User: How does the starting design sit on its target? It is a nanobody against a DUF1579 domain-containing protein from Portibacter.

Target sequence: MACGEKTTEAETPKKTTNQGTELSELDWMLGKWKREDTGELALWSKKENSYFGGMKVTLNNKEQAVIQGVLALEGRKDGIFFSTKEKGQRNANRVEYKMSNTNFDAPKFTNPNQSYPKHISYMKIGNDKIKVEETGVGGKGTSYYFVREI

Starting nanobody: QVQLQESGGGLVQAGGSLRLSCAASERTFRRYNMGWFRQAPGREREFLAQIERSKGITYYAESVKDRTTISRDNAKNTVYLEMNNLNADDTGIYFCAAGSGEFAVEEEDFSYWGQGTQVTVSS

A model of the two together, with the target as the first chain:
Amino acid sequence: MACGEKTTEAETPKKTTNQGTELSELDWMLGKWKREDTGELALWSKKENSYFGGMKVTLNNKEQAVIQGVLALEGRKDGIFFSTKEKGQRNANRVEYKMSNTNFDAPKFTNPNQSYPKHISYMKIGNDKIKVEETGVGGKGTSYYFVREI
Amino acid sequence: QVQLQESGGGLVQAGGSLRLSCAASERTFRRYNMGWFRQAPGREREFLAQIERSKGITYYAESVKDRTTISRDNAKNTVYLEMNNLNADDTGIYFCAAGSGEFAVEEEDFSYWGQGTQVTVSS
């Protein structure tokens, strides 16, 4: 079947262009993170200066890692974008959020077409802890913490 | 440069098991995360499993986690995929792939690919 608006080739690693915004101010997000309340892992790796790739992972009863979703941070000419996709979904099902503020220690990503979450914030508490806030209409939402794993 | 060669494909009965091997030509094989993908007719290629280069941690797609095992033998420069309880939906071309990043999940994270081996599941 046909892919969505973007070809599958658009997801493959690309050489860096002058049009991409560098993500160096978000380097603190790189690495392995464990969500305190659920144990879910989030892994972030720099693929290019303007592209971080990530994944959400849960551990099963045999401590095998099971991939739940794919994450990305992408610096584009018109801004920085955060996206999520459930593992196994086509790229047309990827949900994108645009960075809507200028604080690189607490970037906020917004998708006005989503009801929940509409906003996702990653707040740097320090080098080893992140607070995530997910909010929707009326500012209602949840928060949780990631702690850096070795 | 790494060259990858899959083997072990062919015709398998539904309910049976599959064991694929992927031999690498490179002595520094242990420097690569190794993964398995498959492509059913008319569908996009999908990730099945990955084994990390460093600690050998294995990662699996949710859809196959309960019946799939990836393993590697660095002394033989070989990665394996074992899958049980096969059904017709498992028919497709299975690809071995290698990448050098911290982890590799999507196709663009893998720089080297085998030619693929056909697996056909019969009733």

Advisor: It lies against the target's strands. With each chain numbered sequentially, the nanobody's Tyr59 in CDR2 rests on target Met55, Val57, Ala65 and Ile67, while its framework Tyr60 makes backbone hydrogen bonds to the last two. In CDR3, Phe103 and Val105 also meet target Met55, and Glu106 forms salt bridges with target Lys85 and Arg94.

All structures and binding changes here are a model's predictions, not observations. Each candidate edits the template, the best nanobody so far, and is compared with it.

User: What happens with isoleucine 57 to histidine, tyrosine 59 to glutamine and glutamate 108 to glutamine?

Advisor: The candidate ranks far worse, with no reliable pose. Ile57 has no steady contact to lose, and Glu108 rests on target Thr12. Replacing Tyr59's ring with a polar amide may uncover the target's hydrophobic patch, though no edit is isolated.

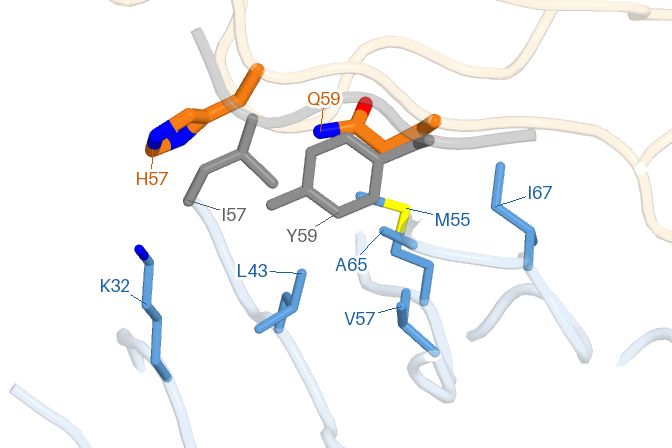
Tyrosine 59 to glutamine and isoleucine 57 to histidine, with target Met55, Val57 and Ile67; old side chains are gray, new ones orange and target residues blue. Throughout, dashed lines are the polar contacts of just the one model drawn; the text counts only contacts that most of the models share.

User: And glutamate 102 to tyrosine with aspartate 109 to asparagine?

Advisor: Computed binding goes down sharply, and the placement becomes uncertain. In the template, Glu102 leans on target Ser45 and Asp109 grazes target Lys47. Losing two negative charges near that lysine could be costly, as could the added bulk.

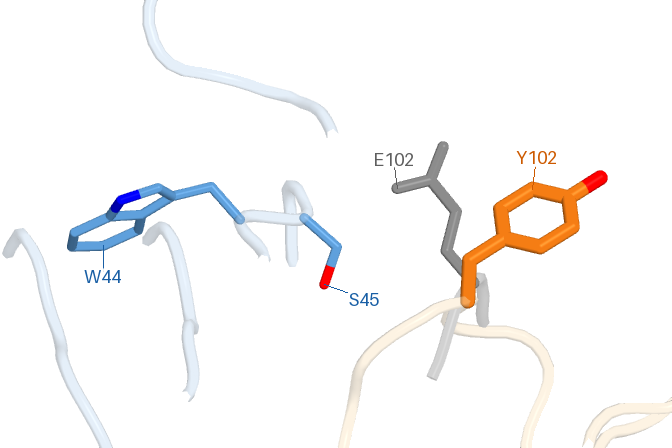
Glutamate 102 to tyrosine, with target Trp44 and Ser45.

User: What about glutamate 102 to aspartate and phenylalanine 103 to tryptophan?

Advisor: The predicted effect is positive, so this becomes the template. The shorter Asp102 only brushes target Ser45. Trp103 keeps phenylalanine's contacts with target Ser45 and Met55 and its backbone hydrogen bond to Lys47, but leaves Leu43, Gly53 and Gly54.

The pose shifts, separating nanobody Glu44 from target Arg90 and nanobody Phe47 from target Lys87. These losses don't explain the gain, though nanobody Glu108 and Asp109 now form salt bridges with target Lys15 and Lys47, respectively.

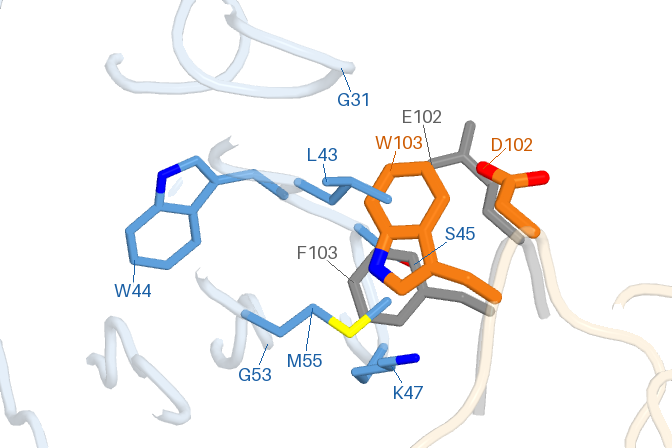
Phenylalanine 103 to tryptophan and glutamate 102 to aspartate, with target Ser45, Lys47 and Met55.

User: How do tyrosine 59 to phenylalanine and tryptophan 103 to phenylalanine fare?

Advisor: They rank worse. In a shifted pose, Phe59 keeps tyrosine's partners and adds target Leu43, while Phe103 adds target Leu43, Trp44, Gly53 and Gly54. Touching more residues is evidently not enough, and the contacts leave the decline unexplained.

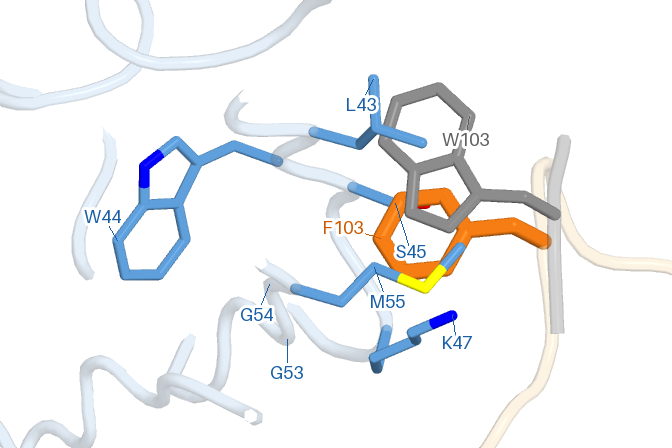
Tryptophan 103 to phenylalanine, with target Leu43, Trp44, Ser45 and Met55.

User: What follows from glycine 56 to tyrosine and threonine 58 to lysine?

Advisor: Computed binding goes down. Neither residue at 56 holds a steady contact. Thr58 pairs its backbone with target Glu63 and Ala65, whereas Lys58 keeps only Ala65 as the pose moves. Threonine's branched side chain favors an extended backbone, which may support that pairing.

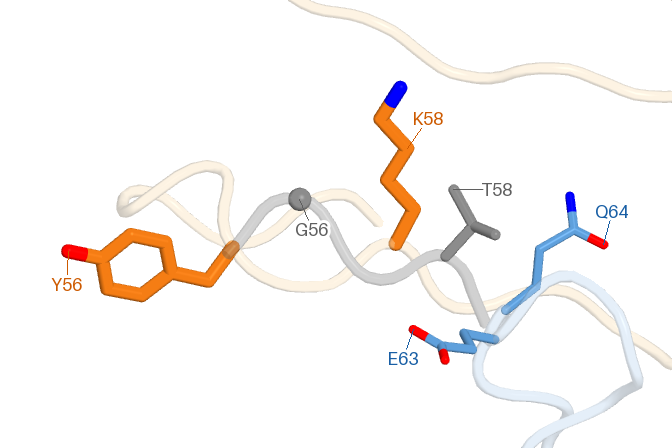
Threonine 58 to lysine and glycine 56 to tyrosine, with target Glu63 and Gln64.

User: Take isoleucine 57 to tyrosine, tryptophan 103 to lysine and valine 105 to phenylalanine.

Advisor: The predicted effect is strongly negative, and no dependable pose emerges. Ile57 only skims target Glu63, but Trp103 and Val105 both cover target Met55. A positive charge there, near target Lys47, may be unwelcome, and phenylalanine may crowd valine's place.

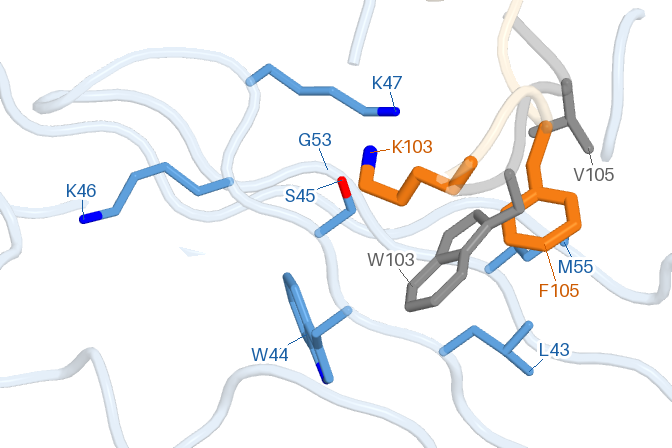
Tryptophan 103 to lysine and valine 105 to phenylalanine, with target Ser45, Lys47 and Met55.

User: What about lysine 55 to aspartate, valine 105 to glycine and glutamate 108 to threonine?

Advisor: This ranks far worse and cannot be placed with confidence. The nanobody's Lys55 has no regular partner, but glycine removes the side chain lying on target Met55 and Ile67, and threonine cannot keep the salt bridge to target Lys15. Either loss could contribute.

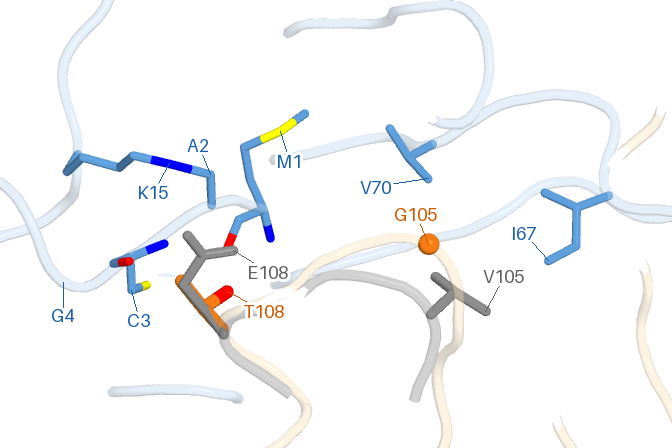
Valine 105 to glycine and glutamate 108 to threonine, with target Lys15, Ile67 and Val70.

User: And tyrosine 59 to arginine, glutamate 106 to valine and glutamate 108 to glycine?

Advisor: Computed binding goes down steeply, leaving the pose unresolved. Arginine brings charge to the hydrophobic patch under Tyr59. The edits also remove two acids, Glu106 against target Val70 and Glu108 paired with target Lys15, so the cause may be shared.

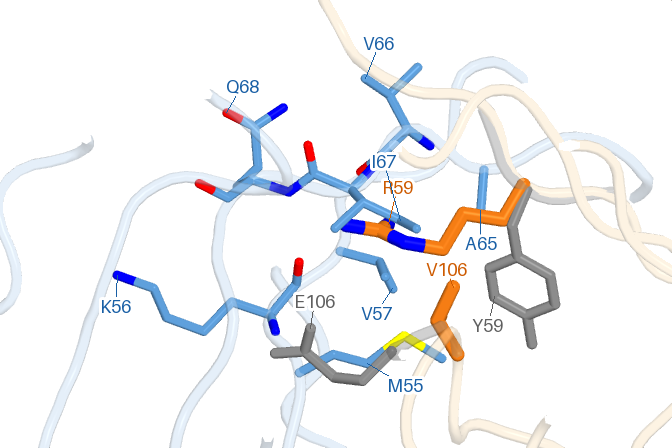
Tyrosine 59 to arginine and glutamate 106 to valine, with target Met55, Val57 and Ile67.

User: How about tyrosine 59 to tryptophan with glutamate 108 to glutamine?

Advisor: The candidate ranks far worse, without a trustworthy pose. Tryptophan is aromatic but may fit poorly in tyrosine's place on target Met55, Val57, Ala65 and Ile67. Glutamine also gives up the charge pairing with target Lys15.

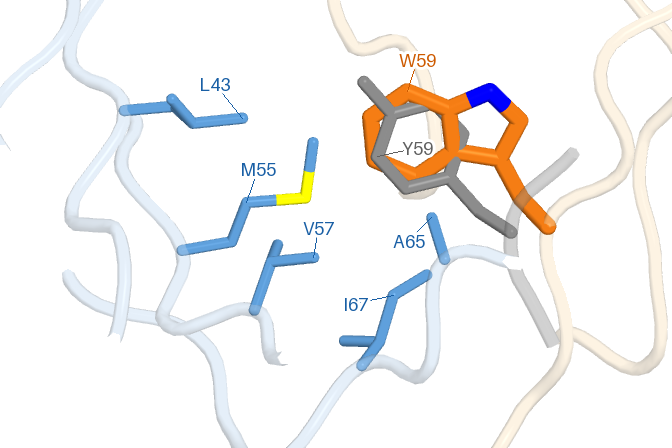
Tyrosine 59 to tryptophan, with target Leu43, Met55, Val57 and Ile67.

User: What comes of threonine 58 to methionine, tyrosine 59 to phenylalanine and aspartate 109 to asparagine?

Advisor: The predicted effect is heavily negative, with no clear placement. Phe59 retains its contacts in an earlier candidate, so suspicion also falls on replacing Thr58, which pairs with the target's backbone, and on neutralizing Asp109 opposite target Lys47.

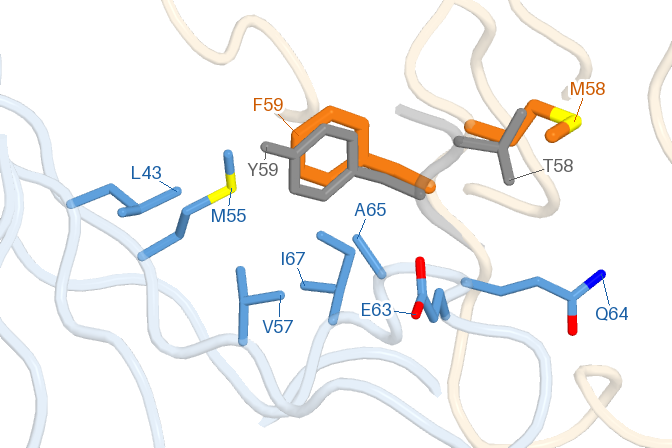
Tyrosine 59 to phenylalanine and threonine 58 to methionine, with target Met55, Glu63, Ala65 and Ile67.

User: And tyrosine 59 to alanine with aspartate 109 to glycine?

Advisor: Computed binding goes down a long way, and no convincing pose remains. Alanine is too short to span the patch around target Val57 and Ile67, and glycine offers target Lys47 no charge. Both losses plausibly matter.

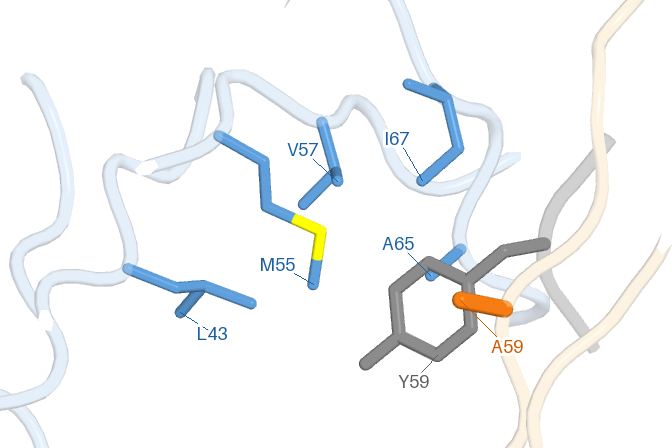
Tyrosine 59 to alanine, with target Met55, Val57, Ala65 and Ile67.

User: What about glycine 56 to valine, aspartate 102 to asparagine and aspartate 109 to arginine?

Advisor: These rank far worse, with the pose in doubt. Gly56 has no lasting contact, and Asp102 is only lightly against target Ser45. The likeliest problem is Arg109, which would turn attraction to target Lys47 into repulsion.

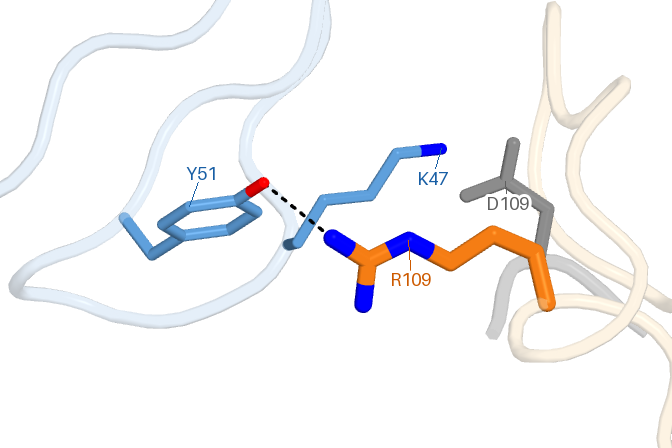
Aspartate 109 to arginine, with target Lys47 and Tyr51.

User: How do lysine 55 to glycine, tryptophan 103 to phenylalanine and glutamate 108 to serine compare?

Advisor: The predicted effect is neutral, so the template stays. Position 55 remains without a steady partner. As the pose shifts, Phe103 keeps the backbone bond to target Lys47 and adds Leu43, Trp44 and Gly54. Ser108 loses the bridge to target Lys15, suggesting that it is dispensable, unless the other edits compensate.

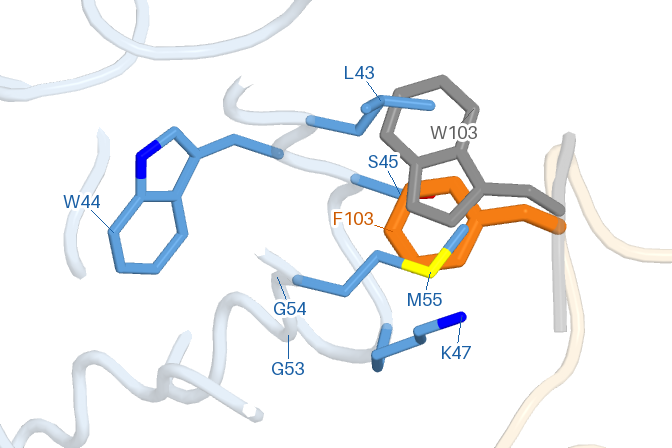
Tryptophan 103 to phenylalanine, with target Leu43, Trp44, Lys47 and Met55.

User: What happens with glutamate 108 to proline and aspartate 109 to serine?

Advisor: Computed binding goes down greatly. The pose moves, Pro108 leaves target Lys15, and Ser109 keeps only a hydrogen bond to target Lys47 in place of a salt bridge. Since the previous candidate tolerates losing the Lys15 bridge, the missing charge at 109 or proline's rigidity seems more likely responsible.

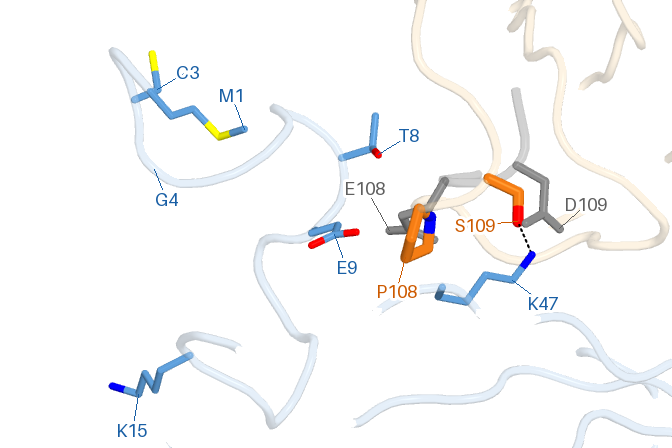
Glutamate 108 to proline and aspartate 109 to serine, with target Lys15 and Lys47.

User: And arginine 31 to threonine, glycine 99 to alanine and glutamate 108 to serine?

Advisor: This candidate ranks far better and becomes the template. Positions 31, in CDR1, and 99, in CDR3, make no steady contact before or after, and Ser108 gives up target Lys15. The pose shifts, with Trp103 gaining target Lys32 and losing its backbone bond to Lys47. The effect may be indirect, perhaps through loop shape, since alanine is less flexible than glycine, but no single edit can be credited.

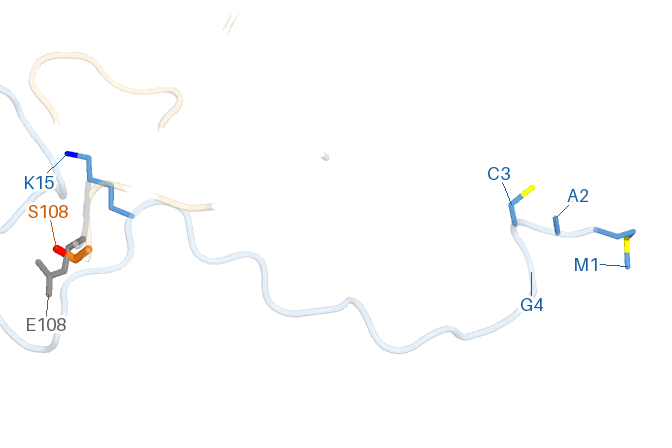
Glutamate 108 to serine, with target Lys15 and the target's first few residues.

User: What about isoleucine 57 to phenylalanine and alanine 104 to proline?

Advisor: The predicted effect is strongly negative. Ile57 rests on target Glu63, whereas Phe57 merely grazes target Lys32. Pro104 adds a faint touch on target Met55 to alanine's on Lys47. In the altered pose, nanobody Thr58 loses its hydrogen bonds to target Glu63, and nanobody Glu62 leaves target Val66, suggesting a loosened strand pairing.

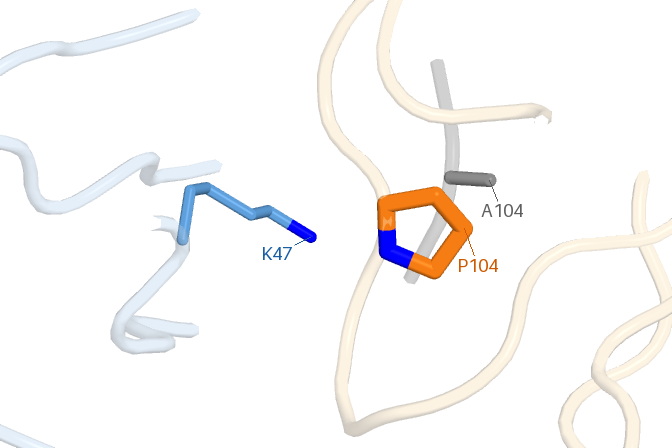
Alanine 104 to proline, with target Lys47.

User: How do lysine 55 to arginine, threonine 58 to isoleucine and valine 105 to tryptophan fare?

Advisor: They rank far worse. Arg55, like lysine, finds no steady partner. Ile58 keeps the backbone bond to target Ala65 but loses those to Glu63; it is branched like threonine but lacks the hydroxyl. Trp105 trades target Ile67 for Gly53 and Gly54, keeping Met55 and Val70. Its bulk may explain why nanobody Tyr59 and Glu106 lose target Val57 and Val70, respectively.

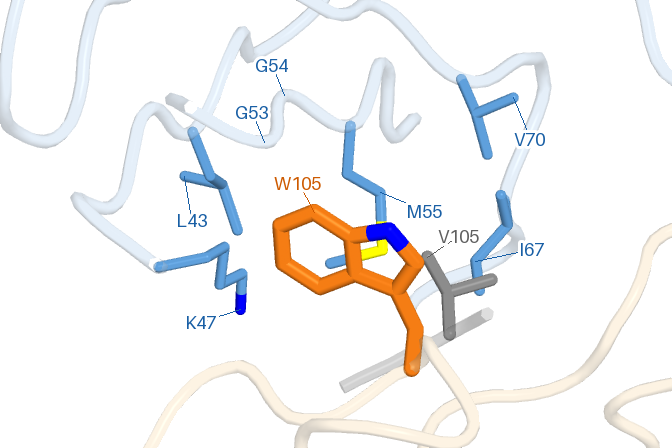
Valine 105 to tryptophan, with target Gly53, Gly54, Met55, Ile67 and Val70.

User: And glycine 56 to lysine with glutamate 106 to tryptophan?

Advisor: Computed binding goes down sharply. Lys56 loses glycine's slight contact with target Glu63. Trp106 keeps target Val70, adds Ala72 and hydrogen-bonds to Tyr51, but forfeits the salt bridge to Arg94. The pose shifts, parting nanobody Thr58 from target Glu63 and nanobody Trp103 from target Gly31. The new contacts apparently cannot offset these losses.

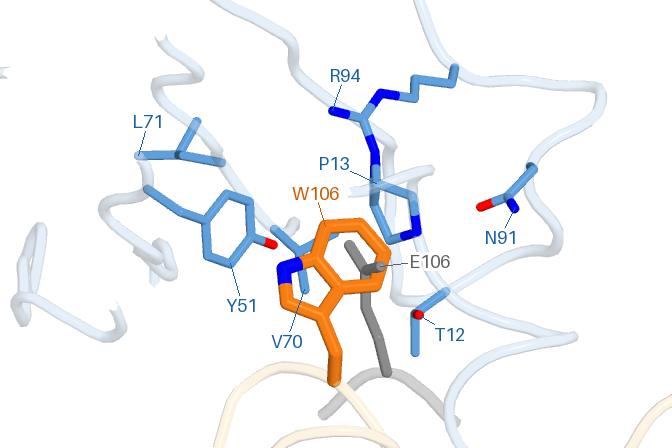
Glutamate 106 to tryptophan, with target Tyr51, Val70 and Arg94.

User: Which design ranks best overall?

Advisor: The one carrying Thr31, Ala99, Asp102, Trp103 and Ser108. It ranks far better than the start, with a confidently predicted interface.

Final nanobody: QVQLQESGGGLVQAGGSLRLSCAASERTFRTYNMGWFRQAPGREREFLAQIERSKGITYYAESVKDRTTISRDNAKNTVYLEMNNLNADDTGIYFCAAASGDWAVEESDFSYWGQGTQVTVSS

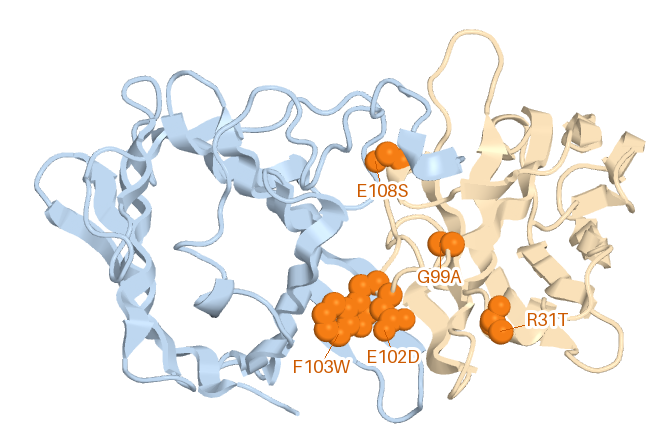
The final complex, with the target pale blue, the nanobody pale orange and side chains that differ from the start as orange spheres.

User: What does this target want from a binder?

Advisor: The predictions favor backbone pairing along target Glu63 to Ile67, supplied by nanobody Thr58 and Tyr60, beside hydrophobic cover for the patch around target Met55. That means tyrosine at nanobody position 59, compact valine at 105 and an aromatic at 103, where the final tryptophan meets target Gly31, Lys32, Leu43, Trp44 and Met55. They also favor acids at 106 and 109, facing target Arg94 and Lys47, while 108 can be a small, neutral serine.

Because the edits come in groups, individual preferences remain inferences. The predictions argue against replacing Thr58 or Tyr59, putting charge on the hydrophobic patch, enlarging or removing Val105's side chain, adding proline at 104 or 108, and giving up either of those two acids.